# Substitutions in a minibinder against a DUF1659 domain-containing protein

The starting design is a helical minibinder of 93 residues, modelled against a helix and neighbouring strands of a DUF1659 domain-containing protein from Bacillaceae. All structures, and the effect of each sequence change, are computed rather than measured.

Target sequence: MLTNSRLVIQFGNGVDDDGKDILMTKSFTNIKTSATDSQLIAVVTALTPLQEWDLIKVDRTNIHSLV

Starting design: GEEEESEEERQRRIERALRRILRRLARENPEITEEDIERYVRRFRRRGPFGLFEEDLSSEEARFLFRAVLELAEEFSPGKRDVLRAAMDSFLQ

Co-folded model of the target and the binder:
């Protein structure tokens, strides 16, 4: 039974003076288990224009309880 | 000169709108103080909408902030109201 869903979002903001990517990661551990991937992406893409960092990646991790 | 708004100016307009929305929603959430609102706006300024959720927030505080951020997105993404409202019900418990 799916009991937990976690969303991990990675953002980028160019490169630093050494040529390394400037990255930031945000996590949400209280995602509704019934949320579809499309619904989660709709939220993330609606919020991304409110800030200047580039959206790199959106990952979802699901935990299924066997008991 | 001619108005071409810098990214910094645009972000200040977004920040001002966020403050206005937070104050309006706080009328229905008396635990939220003016000091809290200014702290949320400062955090938004530094890290954007996703940065508001870095702490271990209570469910009610998280829902309050999430509603505020989605209303802000609705204001700056015209015509997306129904999608955002549906997503709000699907995103948080």
């Amino acid at each position: 039974m799916l009991t937990n869903s976690r969303l991990v979002i990675q953002f980028g903001n160019g490169v630093d003076d050494d040529g390394k990517d400037i990255l930031m990661t945000k996590s949400f551990t209280n995602i509704k288990t019934s949320a579809t991937d499309s619904q989660l992406i709709a939220v993330v893409t609606a919020l991304t224009p409110l800030q200047e960092w580039d959206l790199i990646k959106v990952d979802r991790t699901n935990i299924h309880s066997l008991v | 000169g001619e108005e071409e708004e810098s990214e910094e100016e645009r972000q200040r307009r977004i920040e001002r709108a966020l403050r206005r929305i937070l104050r309006r929603l706080a009328r229905e959430n008396p635990e939220i103080t003016e000091e809290d609102i200014e702290r949320y706006v400062r955090r938004f300024r530094r890290r954007g909408p996703f940065g508001l959720f870095e702490e271990d927030l209570s469910s009610e505080e998280a829902r309050f902030l999430f509603r505020a951020v989605l209303e802000l997105a609705e204001e700056f993404s015209p015509g997306k109201r129904d999608v955002l409202r549906a997503a709000m019900d699907s995103f948080l418990q």

Target residues are labelled as such throughout, and all others belong to the binder. Phe50, in helix 3, lies among target Ile9, Phe11, Lys26, Phe28, Val44, Leu47 and Thr48. Phe91, in helix 5, meets target Leu7, Phe28, Ile31, Leu40 and Val43, while Ile14, Pro49, Leu72 and Phe76 gather around target Leu50. Each candidate is made from, and compared with, the incumbent, meaning the best design so far.

## F53L and F66M

Of the starting design and the F53L/F66M candidate, the better predicted binder is the candidate, which becomes the incumbent. In helix 3, Leu53 keeps the contact with target Phe28 and adds a backbone hydrogen bond to target Lys26. In helix 4, position 66 shifts from target Val43 to target Phe28. Aliphatic side chains may fit better around that ring, though neither substitution is tested alone.

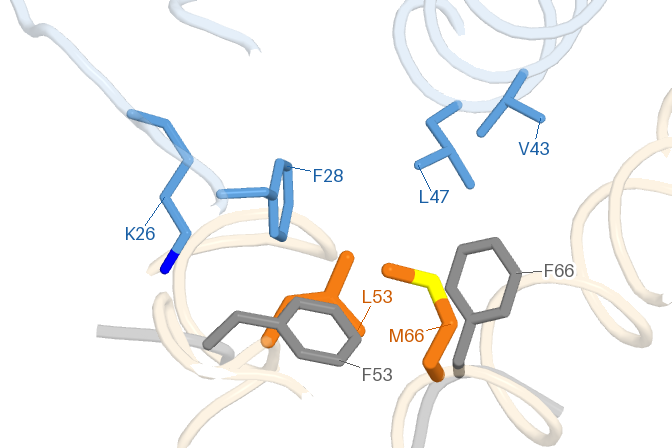
F53L and F66M near target Lys26, Phe28, Val43 and Leu47, with old side chains gray, new ones orange and target residues blue. In every panel, a dashed line is a polar contact in that particular model; the text goes by what most predictions agree on, which may be fewer bonds.

## F44P and L92Q

F44P with L92Q makes for a worse predicted binder. Phe44 only grazes target Leu50, and proline loses that contact, while loop position 92 stays marginal to target Lys32. Elsewhere, Ser90 loses its hydrogen bond to target Gln39. Proline lacks a backbone amide hydrogen and may disturb helix 2.

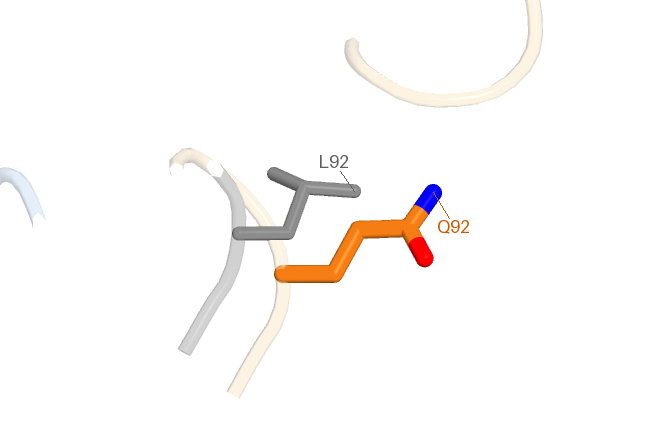
L92Q, with no target residue near enough to draw.

## A73R and F91Y

Here A73R and F91Y sharply lower predicted binding, and the candidate cannot be placed reliably on the target. In the incumbent, Ala73 of helix 4 rests against target Ala46, and Phe91 occupies a nonpolar pocket. A long, charged arginine could crowd the first site, or a tyrosine hydroxyl could lack a partner in the second.

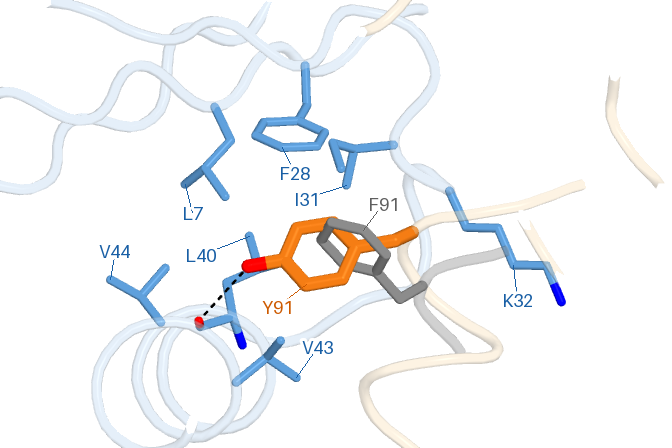
F91Y among target Leu7, Phe28, Ile31, Leu40 and Val43.

## E55D and L84V

Between the incumbent and the E55D/L84V candidate, neither is predicted to bind better, so the incumbent stays. The shorter Asp55 gives up the loop's salt bridge to target Arg6 but still hydrogen-bonds to target Thr29. In helix 5, Val84 touches target Ala46 but no longer reaches target Val43. Both positions appear to tolerate some shortening.

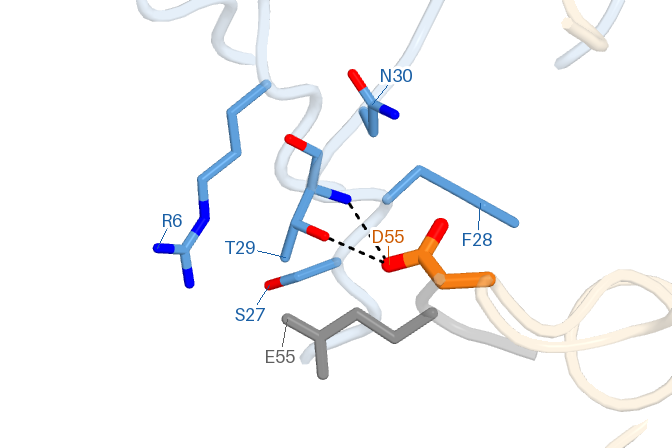
E55D beside target Arg6, Ser27, Phe28, Thr29 and Asn30.

## L57Y and M66F

L57Y with M66F makes for an essentially unchanged binder in the prediction and is not kept. Leu57, in a loop, and Met66 both touch target Phe28, whereas neither aromatic replacement holds a stable contact. The tolerated return of Phe66 hints that F53L mattered more in the earlier gain, although L57Y clouds the comparison.

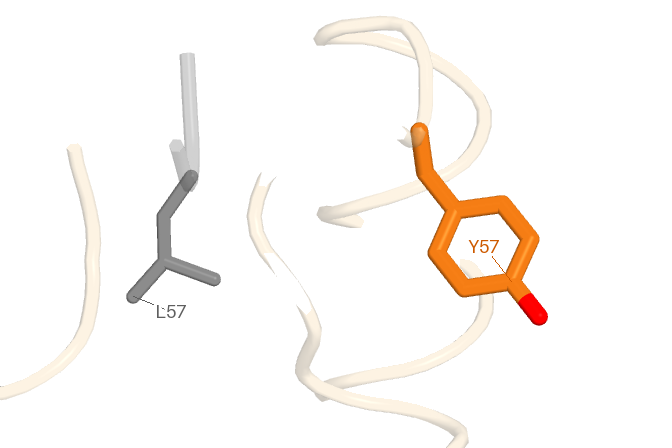
L57Y, with the old binder overlaid on the new pose and no target residue close enough to show.

## S59P and L70V

S59P and L70V raise predicted binding, and both are carried forward. Position 59 has no lasting target contact before or after, and shortening Leu70 removes its contact with target Val43, so local contacts do not explain the gain. These helix 4 substitutions may reseat the binder, since Pro49 regains target Leu47 and Phe50 regains target Phe28.

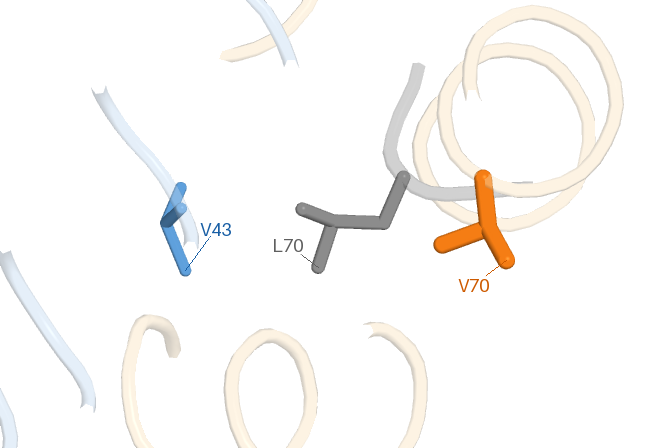
L70V next to target Val43.

## E7H and E55Q

Neither the incumbent nor the E7H/E55Q candidate has a predicted advantage, and the incumbent remains. In helix 1, His7 stays against target Glu52 while removing a pairing of negative charges. Gln55 preserves hydrogen bonding to target Thr29 but not to target Asn30. A negative charge seems unnecessary at position 55.

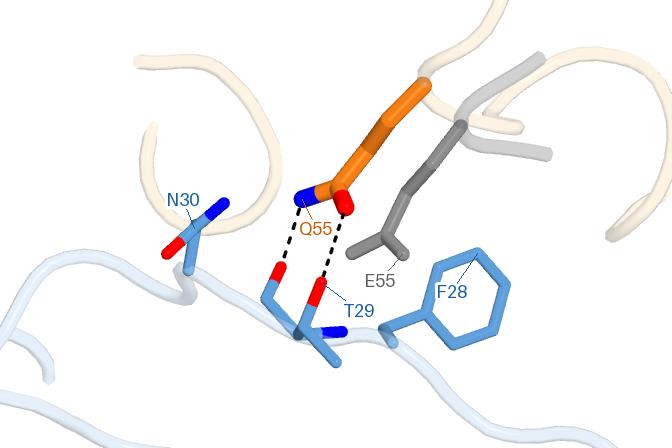
E55Q alongside target Phe28, Thr29 and Asn30.

## R63I and A87F

R63I with A87F makes for a far worse predicted binder. Position 63, in helix 4, remains off the interface. In helix 5, Ala87 lies against target Gln39, but phenylalanine meets target Val43 instead, and Glu55 loses hydrogen bonds to target Thr29 and Asn30. The bulky ring may displace the binder, though R63I could also affect its fold.

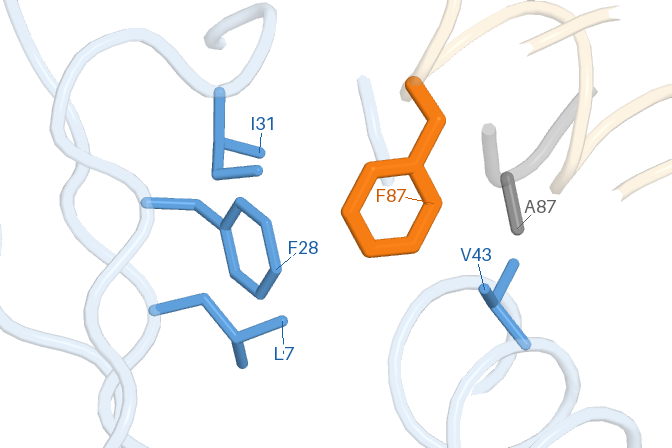
A87F near target Leu7, Phe28, Ile31 and Val43, with the old binder superposed on the new pose.

## V69A and F91D

V69A and F91D greatly lower predicted binding, leaving no dependable model of the complex. Alanine trims a helix 4 side chain that touches target Leu47. Aspartate brings a charge to the hydrophobic pocket around Phe91, where shedding its water would probably be costly.

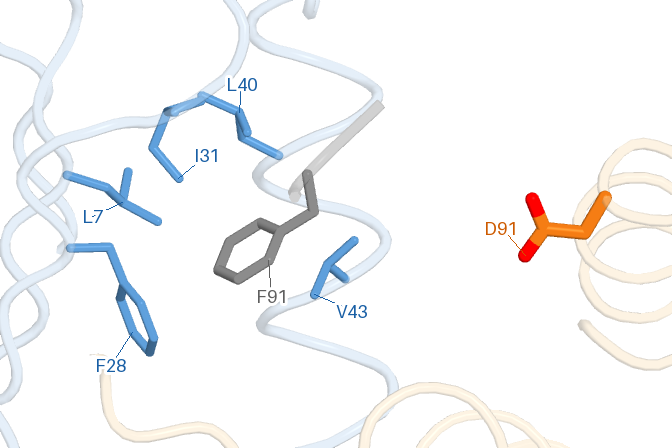
F91D overlaid on the earlier design's pose, with target Leu7, Phe28, Ile31, Leu40 and Val43.

## E55Y and A87Y

Of the incumbent and the E55Y/A87Y candidate, the incumbent is expected to bind better. Tyr55 forfeits the glutamate's hydrogen bonds to target Thr29 and Asn30. Tyr87 still touches target Gln39, but nearby Asp89 loses its backbone hydrogen bond to target Lys32. Either ring may be too large for its site.

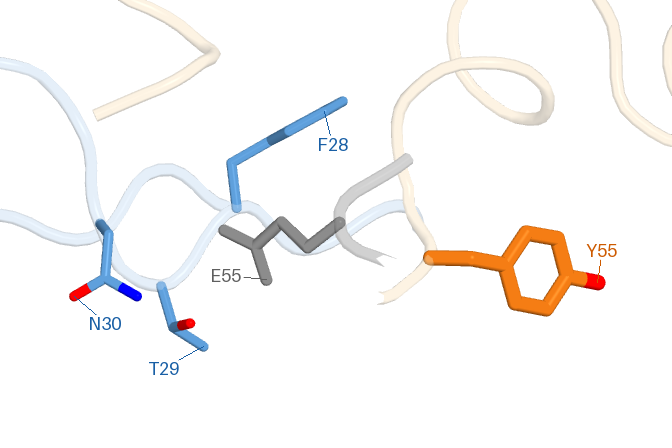
E55Y with target Phe28, Thr29 and Asn30.

## P49Y and E55T

P49Y with E55T makes for a much poorer predicted binder, whose position on the target is uncertain. The incumbent's Pro49, in helix 3, nestles against target Leu47, Leu50 and Gln51, where tyrosine may not fit. Threonine, short and branched, may also fail to reproduce the hydrogen bonds of Glu55.

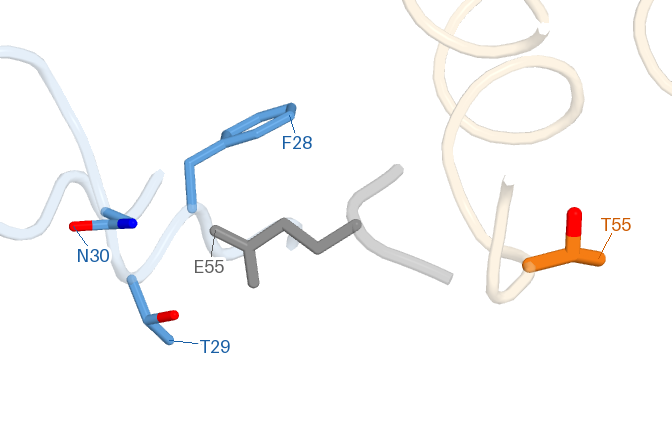
E55T placed on the earlier design's pose, beside target Phe28, Thr29 and Asn30.

## G48A, E55Q and L84E

Together, G48A, E55Q and L84E lower predicted binding steeply. Ala48, in a loop, makes fuller contact with target Gln51 than glycine does, but Gln55 disengages from the target and Glu84 loses the leucine's contact with target Ala46. Because E55Q was tolerated earlier, the likelier causes are a charge facing a nonpolar surface or the loss of glycine's backbone freedom.

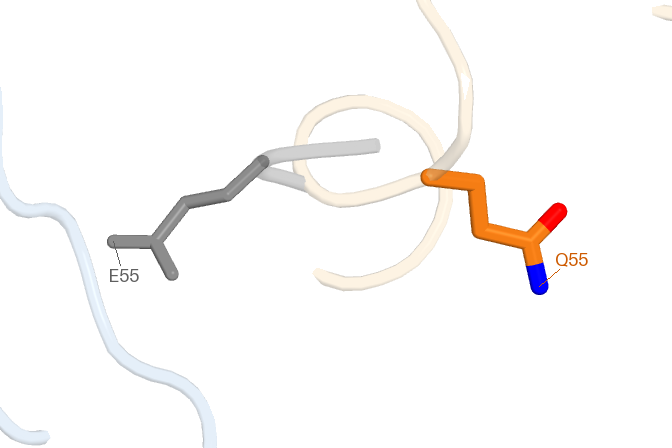
E55Q, with the old binder set on the new pose and no target residue within drawing range.

## I14M and F91M

Between the incumbent and the I14M/F91M candidate, the better predicted binder is by far the incumbent. Met14, in helix 1, retains the contact with target Leu50. Met91 stays in the pocket but misses target Leu7, and Glu54 loses its salt bridge to target Lys26. Flexible methionines may seat the binder less firmly, though the modest local changes do not fully explain so large a drop.

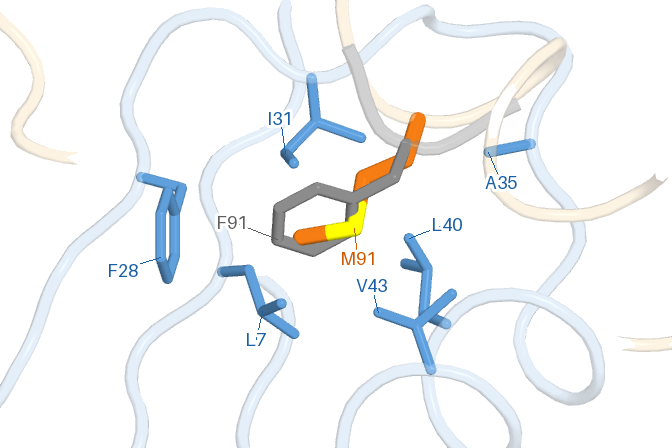
F91M amid target Leu7, Phe28, Ile31, Ala35, Leu40 and Val43.

## R10Q and G51Y

R10Q with G51Y yields a weaker binder in the prediction. In helix 1, Gln10 lacks the arginine's hydrogen bond to the backbone of target Pro49. In helix 3, where glycine only brushes target Lys26, Tyr51 lies against target Met24 and Lys26 and hydrogen-bonds to the backbone of target Thr25. Phe50 meanwhile parts from target Lys26, and the added contacts apparently do not repay the losses.

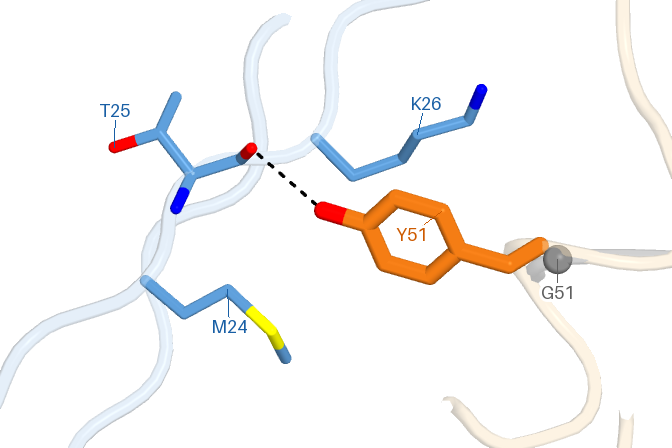
G51Y by target Met24, Thr25 and Lys26.

## F50G and E55Q

F50G and E55Q severely lower predicted binding, and no trustworthy arrangement emerges. Glycine removes the ring that bridges the target's strands and helix, and may also loosen binder helix 3. Given the earlier tolerance of E55Q, F50G is the more probable cause.

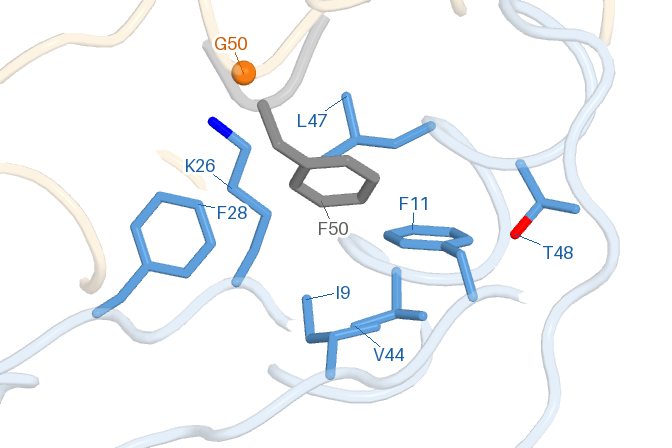
F50G facing target Ile9, Phe11, Lys26, Phe28, Val44 and Leu47.

## F50V, M88I and F91L

Of the incumbent and the F50V/M88I/F91L candidate, the incumbent is predicted to bind far better. The candidate finds no reliable placement. Both pocket-filling phenylalanines shrink, and Met88, which touches target Val43 from helix 5, becomes branched. Poorer hydrophobic packing is plausible, but it cannot be assigned to any one substitution.

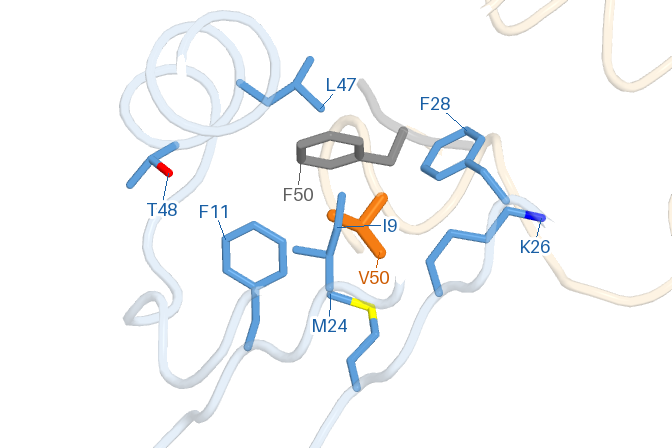
F50V with target Ile9, Phe11, Met24, Lys26, Phe28 and Leu47.

## S77Q and S90A

S77Q with S90A makes for a better predicted binder, which becomes the incumbent. Loop residue Gln77 skims target Thr45, Ala46 and Pro49, where serine skims only target Ala46. In helix 5, Ala90 gives up the serine's hydrogen bond to target Gln39 and lightly touches target Ile31, Lys32 and Ala35. These faint contacts leave the improvement unexplained.

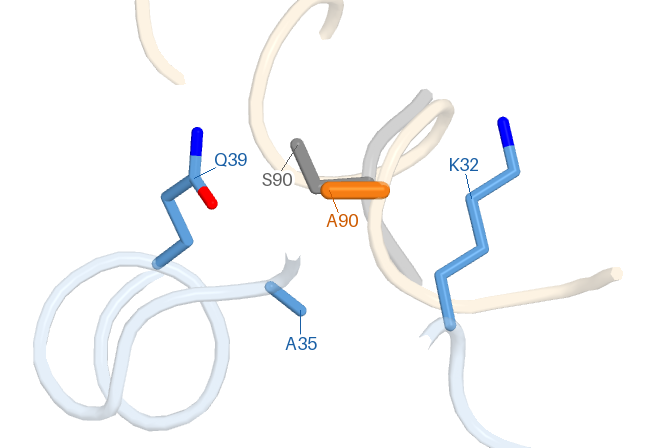
S90A near target Lys32, Ala35 and Gln39.

## E4G, E61Q and V69L

Here E4G, E61Q and V69L raise predicted binding, and all are retained. Position 4, in a loop, and position 61, in helix 4, make no persistent target contact in either form. Leu69 meets target Leu47 as valine does, and its extra carbon may fill the space better. Removing negative charge could also contribute.

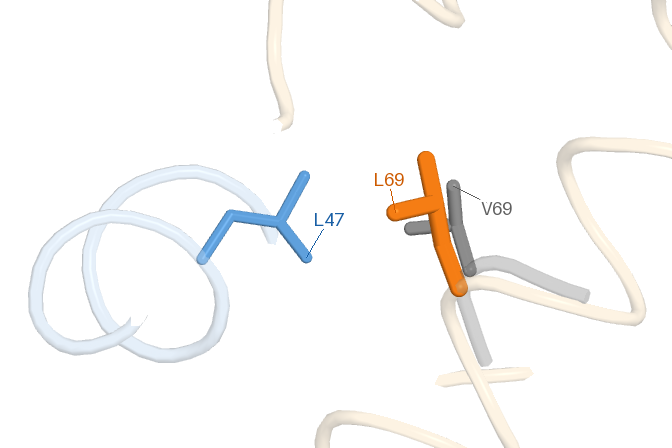
V69L against target Leu47.

## F91I and L92S

Neither the incumbent nor the F91I/L92S candidate is the better predicted binder, so the incumbent stands. Ile91 loses target Leu7, Phe28 and Ile31, keeps target Leu40 and Val43, and gains target Ala35 and Gln39, along with a backbone hydrogen bond to target Lys32. Position 92 remains peripheral. An aromatic ring thus appears dispensable at position 91, at least in this background.

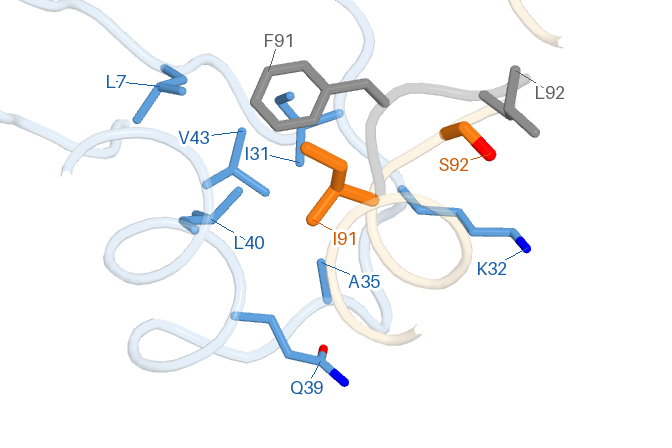
F91I and L92S with target Leu7, Ile31, Lys32, Ala35, Gln39, Leu40 and Val43.

## The final design

The best design overall carries E4G, F53L, S59P, E61Q, F66M, V69L, L70V, S77Q and S90A. It is predicted to bind far better than the starting design, and its interface is modelled with confidence.

Final sequence: GEEGESEEERQRRIERALRRILRRLARENPEITEEDIERYVRRFRRRGPFGLLEEDLSPEQARFLMRALVELAEEFQPGKRDVLRAAMDAFLQ

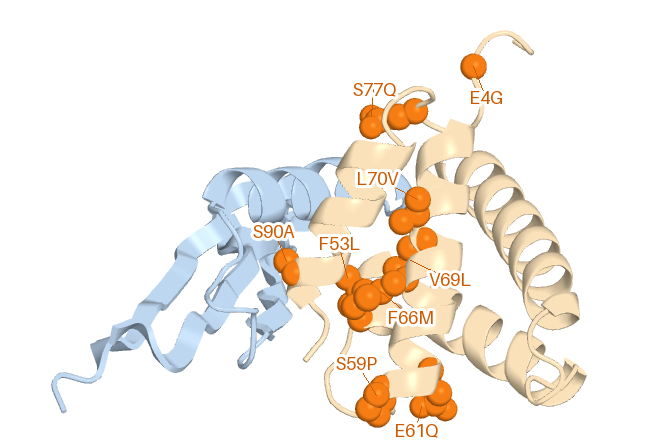
The final complex, with the target pale blue, the binder pale orange and side chains that differ from the start as orange spheres.

## What the target wants from a binder

The predictions favor hydrophobic anchors between the target's helix and strands. Position 50 does best with phenylalanine, against target Ile9, Phe11, Phe28, Val44 and Leu47. Position 91 accepts phenylalanine or isoleucine against target Leu40 and Val43. Shape may matter there too, since candidates carrying methionine or leucine, alongside other substitutions, fare badly. Nonpolar Ile14, Pro49, Leu69, Leu72, Phe76, Leu84 and Met88 cover the target helix, and Leu53 covers target Phe28.

At the rim, the favored designs hydrogen-bond to target Thr29 through position 55, where glutamate, aspartate or glutamine can serve. The final design also pairs Arg10 with the backbone of target Pro49, Glu54 with target Lys26, and the helix 5 backbone with target Lys32.

Because every candidate combines substitutions, the cautions are inferences. The predictions disfavor small residues at position 50, a charge or hydroxyl at 91, a charge at 73 or 84, large rings at 49, 55 or 87, and proline within helix 2. They lean instead toward modest adjustments around well-filled hydrophobic pockets.